Editing an antibody against a sulfur carrier protein

The target is the molybdopterin synthase sulfur carrier subunit from Bacteroidota.

Target sequence: MKLLAFGKIAEIIGKQEIEIENFPNTDILVGYLQQQYPALKDLKFSIAIDKKQVNGNVSITTGAEVALLPPFSGG

Starting antibody Fv, numbered sequentially along each chain: VH: EVQLVESGGGLVQPGGSLRLSCAASGYSGNFYFIHWVRQAPGKGLEWVARVSLRSGYTSYNQKFKGRFTLSVDNSKNTAYLQMNSLRAEDTAVYYCARDGFDWWGQGTLVTVSS VL: DIQMTQSPSSLSASVGDRVTITCRSSQSLDDVFGLNFVHWYQQKPGKAPKLLIYTTSRLESGVPSRFSGSGSGTDFTLTISSLQPEDFATYFCSQGSPYSVTFGQGTKVEIK

Predicted structure:
Amino acid sequence: MKLLAFGKIAEIIGKQEIEIENFPNTDILVGYLQQQYPALKDLKFSIAIDKKQVNGNVSITTGAEVALLPPFSGG
Amino acid sequence: EVQLVESGGGLVQPGGSLRLSCAASGYSGNFYFIHWVRQAPGKGLEWVARVSLRSGYTSYNQKFKGRFTLSVDNSKNTAYLQMNSLRAEDTAVYYCARDGFDWWGQGTLVTVSS
Amino acid sequence: DIQMTQSPSSLSASVGDRVTITCRSSQSLDDVFGLNFVHWYQQKPGKAPKLLIYTTSRLESGVPSRFSGSGSGTDFTLTISSLQPEDFATYFCSQGSPYSVTFGQGTKVEIK
């Protein structure tokens, strides 16, 4: 799968784009990222899968593009 | 500030059961996992399991095959570790910790002895 | 599962000494998920562990700069450049997959 990171998330991870093995769902992905980059645990962000924002624990299909998005600023 | 508080430890006979609780508060981010990690007296750290506070999704150390079960109560931000068929080797301090392991509870002692 | 083996199991050192602790994984972490790192913890008697180093080399907030981490592949190192009285403790490494977490067995650092 392809992981895209934006804003502060990209600064913490140190990359904007990462090719990684597939994860079965968003809970597992987020938990693993928070395990590997503890600074993420205190950030609010949303998840988009193939350019569609998702909520809750959602399955991730093989080859998906997953984006970690900071909160929208009003402006 | 994040707070994790374990409870439910105590003395139990072999073959018995206990339920441990981990109450979480003070976090400001998205969803996160709660881990259980145990430490036998004078020994190292052993990962037991984790559960998502958001969804209840779990992963277990295979060593505990069906003896330990995690659950959550989202309304109380609390994770539970149900321990069954307890053995003397399960004697340990049981910690809960959040993903990233940057915050740990104080631990709760479980003693399994006849 | 990836096993983590720490070396040494214990050591004695004096205040001011440079201390090096190693952690070896049973397989290369470079080949696992592309995001598999080693983390280091300090534990004092009767207390929960405290995160020192995450993502192999990044210093946790509030941790003194005398602590550093490095490594890749199978070999990882925690270094204390000048040991202080408060650094006598037990140190653990860890790694995790998306489904499990493994800790090293620990290294006890004692006053000489």

Every structure and binding outcome here is computed, not measured in the lab.

We begin with heavy-chain F31M, R54Y and S59R. F31's backbone hydrogen-bonds to target Q34, R54 salt-bridges target D27 and bonds to target G56's backbone, and S59 has no steady contact. Do these edits reduce the predicted hold?

Prediction: yes, greatly. No reliable pose emerges. Losing the salt bridge may matter, but no edit can be singled out.

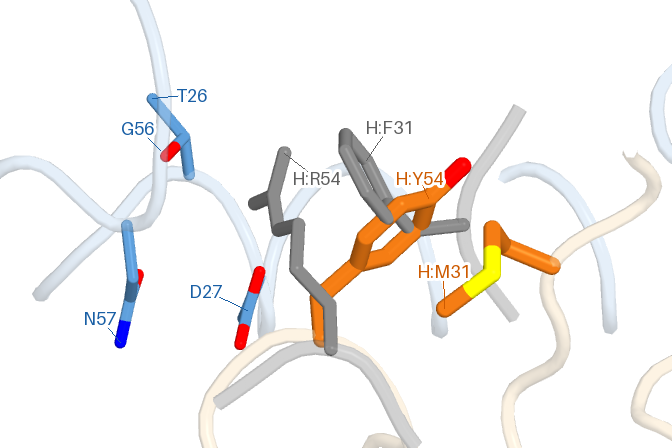
Heavy-chain R54Y and F31M laid onto the earlier pose, with old side chains gray, new ones orange and target T26, D27, G56 and N57 blue. These views use one predicted model apiece and draw its polar contacts as dashes; the text goes by what most predictions agree on, which may be fewer bonds.

Next come heavy-chain N30Y and light-chain G96M and P98V. N30 contacts target K44 and F45, G96's backbone bonds to target Q35 and Q36, and P98 rests on target F23 and Y32. True or false: this design is predicted to bind less tightly than the start.

Prediction: true, far less tightly. With no trustworthy pose, contacts cannot tell us why.

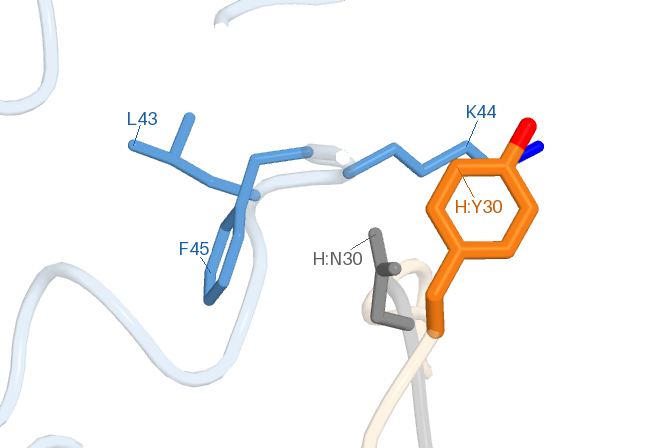
Heavy-chain N30Y with target L43, K44 and F45.

Consider heavy-chain S28T, Y57F and D99N. S28 grazes target D42 and K44, Y57 lies against target I28, and D99 against target G31 and Q34. Would you expect an improvement on the start?

Prediction: yes, and this becomes the current lead. T28 hydrogen-bonds to target D42's backbone, F57 covers target D27 and I28, and N99 bonds to target Q34 and G31's backbone. Asparagine can donate hydrogen bonds where aspartate cannot, which may help, though the edits share the credit.

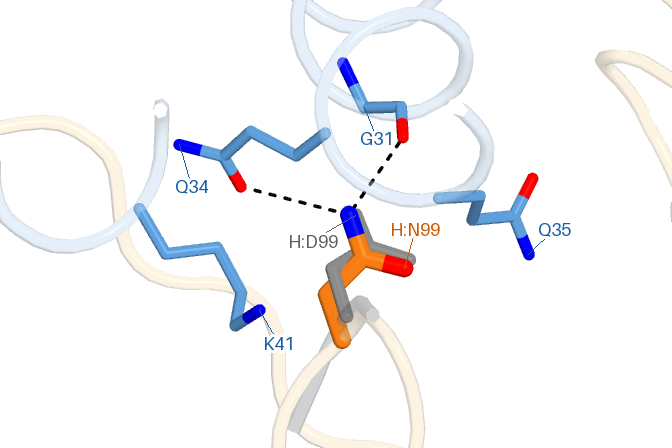
Heavy-chain D99N with target G31, Q34, Q35 and K41.

Now take heavy-chain F33Y and light-chain F33L. The heavy-chain ring meets target D27, V30, G31 and Q34; the light-chain ring meets target I18, E19 and I20. Is this a stronger predicted binder?

Prediction: yes, stronger, and both edits are carried forward. Heavy-chain Y33 keeps its packing and hydrogen-bonds to target D27's side chain and backbone, while light-chain L33 touches target E21. The added hydroxyl plausibly helps, but its effect is not isolated.

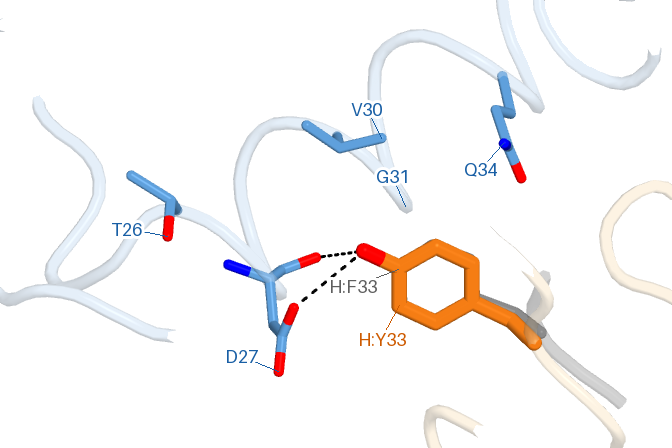
Heavy-chain F33Y with target T26, D27, V30, G31 and Q34.

Heavy-chain S52 only brushes target D27. May I ask whether S52F loosens the modelled hold?

Prediction: yes, severely. F52 presses against target D27, and heavy-chain Y33 loses its bond to that side chain. The bulky ring probably disturbs this polar pairing.

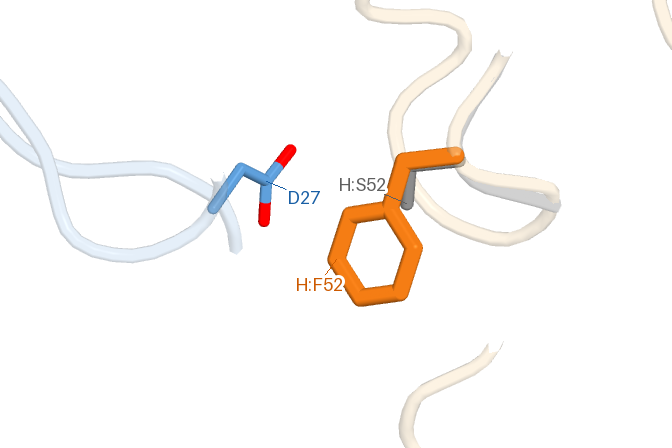
Heavy-chain S52F with target D27.

Heavy-chain Y33H and S52T replace the tyrosine bonded to target D27 and the serine beside it. True or false: predicted binding is weaker than the current lead's.

Prediction: true, weaker. H33 touches target D27 and G31 without hydrogen bonds, and T52 leans on target D27. Histidine may be too short to stand in for tyrosine, although threonine could also contribute.

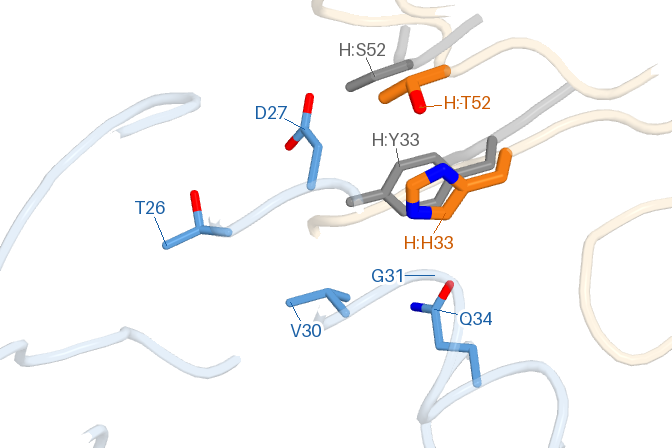
Heavy-chain Y33H and S52T with target D27, V30, G31 and Q34.

Light-chain E60Q neutralizes a residue with no steady target contact. Is it predicted to improve on the current lead?

Prediction: no, they are roughly equal, and the edit is dropped. Q60 also lacks a lasting contact, so its charge probably matters little.

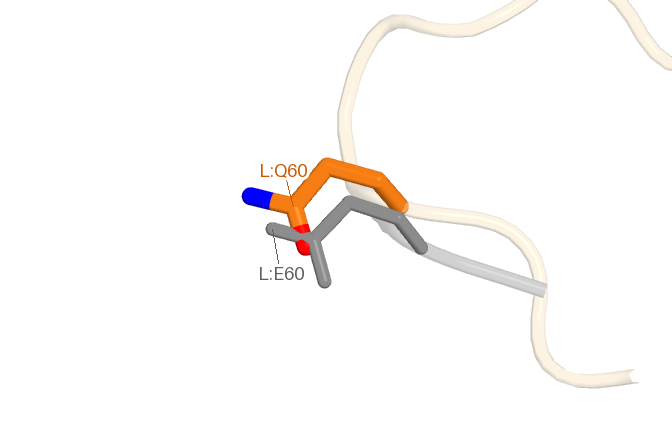
Light-chain E60Q, with no target residue near enough to draw.

Heavy-chain N30D alters the asparagine that rests on target K44 and bonds to target F45's backbone. Should we expect a stronger binder?

Prediction: no, it binds about as well, so N30 stays. D30 keeps those contacts and adds a salt bridge to target K44, but packing on target K41 and Y32 is lost elsewhere. Those losses, or the cost of stripping water from the charges, may offset the bridge.

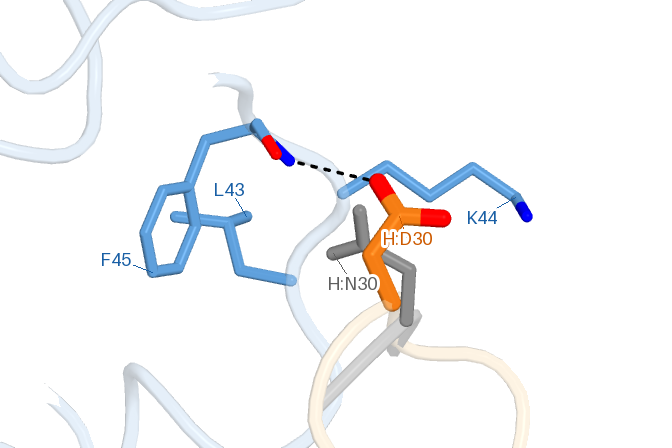
Heavy-chain N30D with target L43, K44 and F45.

Suppose we combine heavy-chain Y33W with light-chain G96S. Y33 bonds to target D27 and lies along its helix; G96 skims target Q35. Does the predicted hold weaken?

Prediction: yes, it weakens. S96 hydrogen-bonds to target Q35. W33 keeps the bond to target D27's backbone but loses the side-chain bond and the packing on target V30, G31 and Q34. Tryptophan, larger and without a hydroxyl, seems the likelier cause.

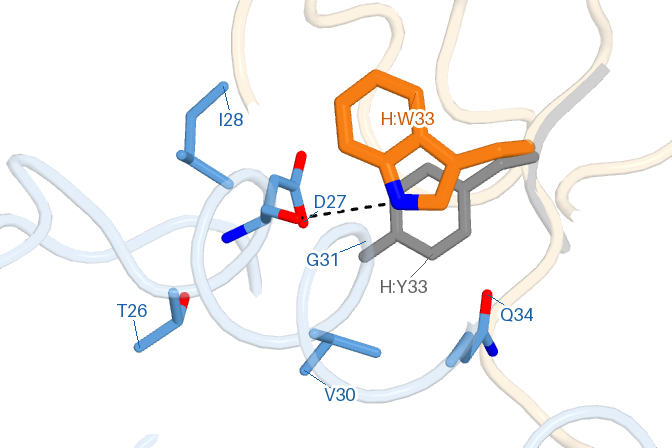
Heavy-chain Y33W with target D27, I28, V30, G31 and Q34.

Another design carries heavy-chain N30T and S52F with light-chain F37Y. N30 contacts target K44 and F45, S52 grazes target D27, and F37 sits against target Y32, Q35 and Q36. True or false: modelled binding is looser.

Prediction: true, looser. Light-chain Y37 bonds to target Q36 and Y37, but T30 merely brushes target K41. F52 again meets target D27, whose side chain loses its bond from heavy-chain Y33. The losses apparently outweigh the gains.

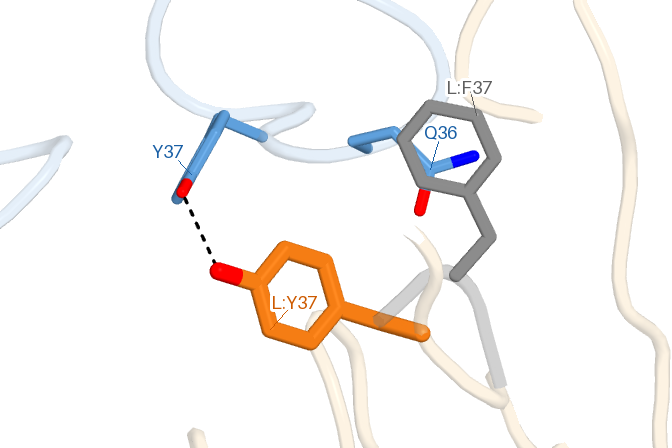
Light-chain F37Y with target Q36 and Y37, the old binder laid onto the new pose.

Try heavy-chain S52A and F57N with light-chain Y99R. S52 borders target D27, F57 covers target D27 and I28, and Y99 covers target P24 and I28. Would you predict an improvement?

Prediction: no, a step backward. The new side chains hardly reach the target, and heavy-chain Y33 loses its bond to target D27's side chain. Lost aromatic packing is a plausible cause, and serine may also help position that tyrosine.

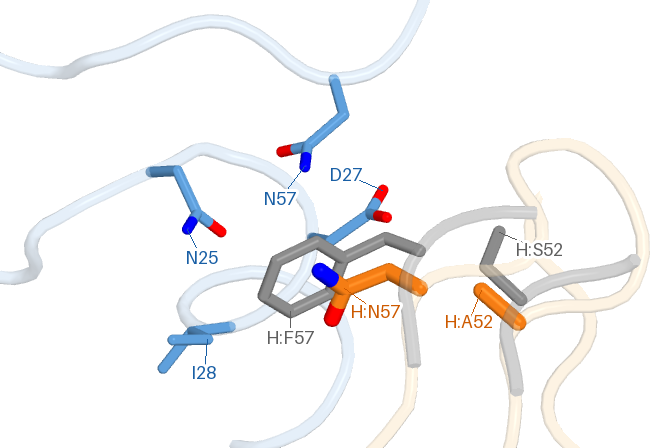
Heavy-chain F57N and S52A with target N25, D27, I28 and N57.

Here we make heavy-chain T28S, S52Y and F57Y. T28 bonds to target D42's backbone, S52 skims target D27, and F57 rests on target D27 and I28. Is the modelled binder stronger?

Prediction: no, far weaker. S28 adds a bond to target D42's side chain, Y57 keeps only target I28, and Y52 meets target D27. Heavy-chain Y33 loses its side-chain bond there, so a ring at 52 is again suspect.

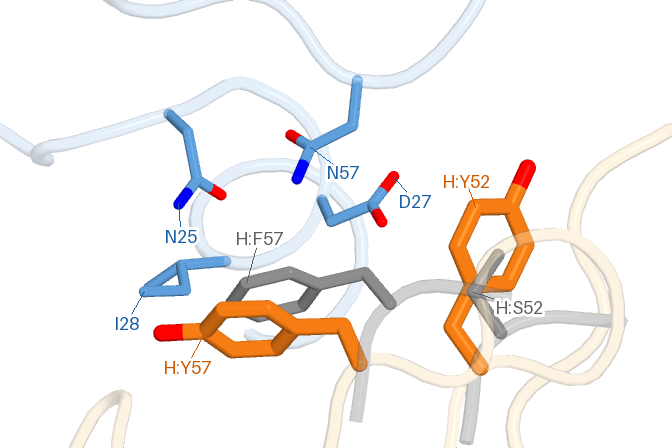
Heavy-chain F57Y and S52Y with target N25, D27, I28 and N57.

Heavy-chain T28S, F57Y and N99D restore starting residues. T28 contacts target D42, F57 meets target D27 and I28, and N99 bonds to target G31, Q34, Q35 and K41. Is the predicted hold reduced?

Prediction: yes, sharply. There is no dependable pose to inspect, but the outcome supports the value of T28, F57 and N99 as a group.

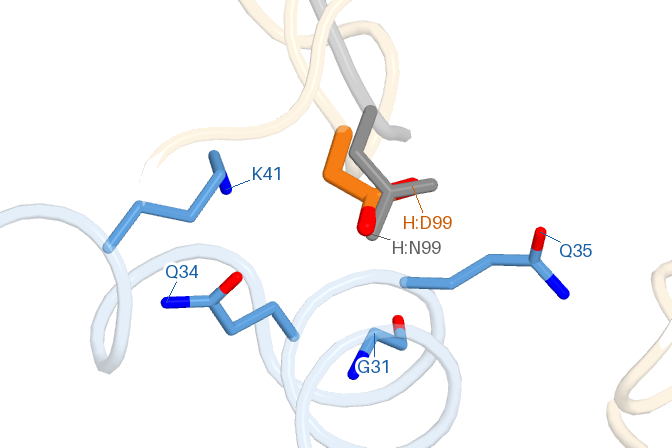
Heavy-chain N99D with target G31, Q34, Q35 and K41.

Turn to heavy-chain D102L and light-chain L33P. D102 salt-bridges target K41, and L33 touches target E21. True or false: this design is expected to bind less tightly.

Prediction: true, less tightly. L102 lies against target K41, and P33 against target I20 and E21. Leucine cannot pair with a charge, which may explain the decline, though proline could also constrain its loop.

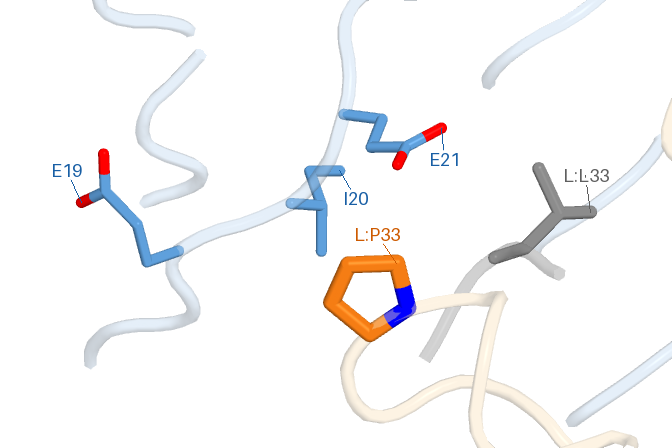
Light-chain L33P with target E19, I20 and E21, the old binder laid onto the new pose.

Light-chain G96S now comes alone, replacing the glycine that skims target Q35. Would you expect it to improve on the current lead?

Prediction: yes, an improvement, and it is kept. S96 hydrogen-bonds to target Q35, probably supplying a polar partner with little bulk. This also points to heavy-chain Y33W as the liability in the earlier pairing.

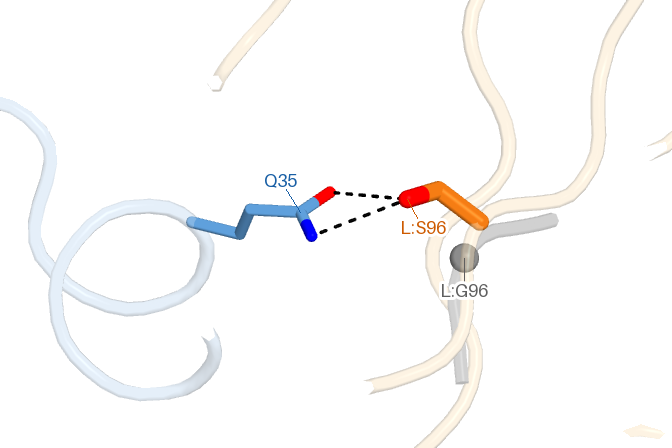
Light-chain G96S with target Q35.

Heavy-chain D102Q puts a neutral amide in place of the acid paired with target K41. Is this a stronger predicted binder?

Prediction: no, weaker. Q102 hydrogen-bonds to target K41 and packs against target P38 and K41, yet the salt bridge is gone. As with leucine, neutral contact seems a poor substitute for opposite charge.

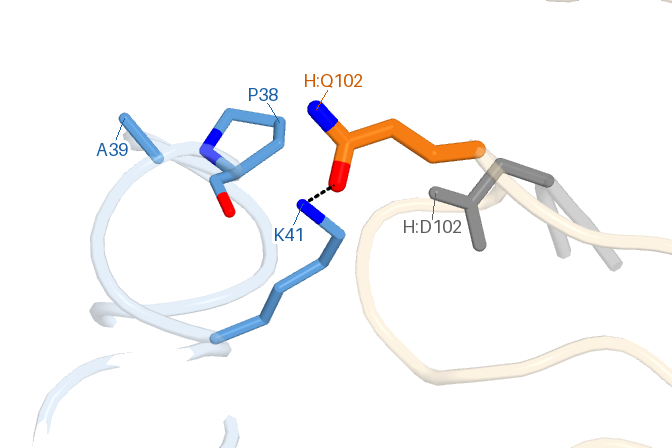
Heavy-chain D102Q with target P38, A39 and K41.

The best design overall carries heavy-chain S28T, F33Y, Y57F and D99N with light-chain F33L and G96S. It is predicted to bind far better than the start, with moderate confidence in the modelled interface.

Final sequence: VH: EVQLVESGGGLVQPGGSLRLSCAASGYTGNFYYIHWVRQAPGKGLEWVARVSLRSGFTSYNQKFKGRFTLSVDNSKNTAYLQMNSLRAEDTAVYYCARNGFDWWGQGTLVTVSS VL: DIQMTQSPSSLSASVGDRVTITCRSSQSLDDVLGLNFVHWYQQKPGKAPKLLIYTTSRLESGVPSRFSGSGSGTDFTLTISSLQPEDFATYFCSQSSPYSVTFGQGTKVEIK

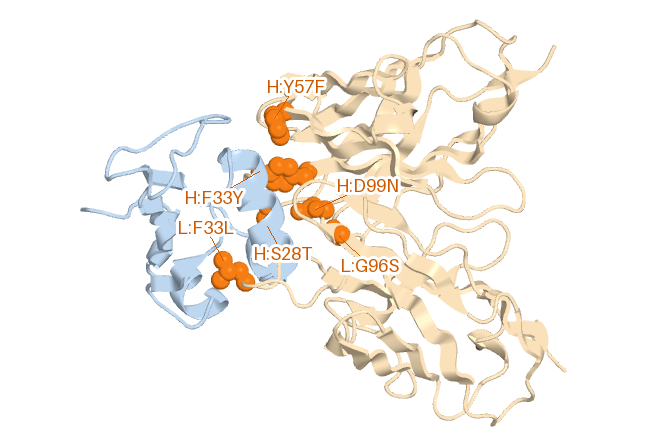
The final complex, target pale blue and binder pale orange, with side chains that differ from the start as orange spheres.

What, then, does this target want? The predictions favor aromatic packing and well-placed hydrogen bonds along its helix: heavy-chain Y33 and S55 bonding to target D27, heavy-chain F57 and light-chain Y99 over target I28, a neutral amide at heavy-chain 99 for target G31 and Q34, and a small hydroxyl at light-chain 96 for target Q35.

Around these, they favor heavy-chain T28 and N30 bonding to target backbone, an acid at heavy-chain 102 for target K41, and nonpolar packing from heavy-chain F31 and light-chain L33, L35, F37 and P98. They argue against rings at heavy-chain 52, replacing heavy-chain Y33, and neutralizing heavy-chain D102, even when the replacement makes new contacts.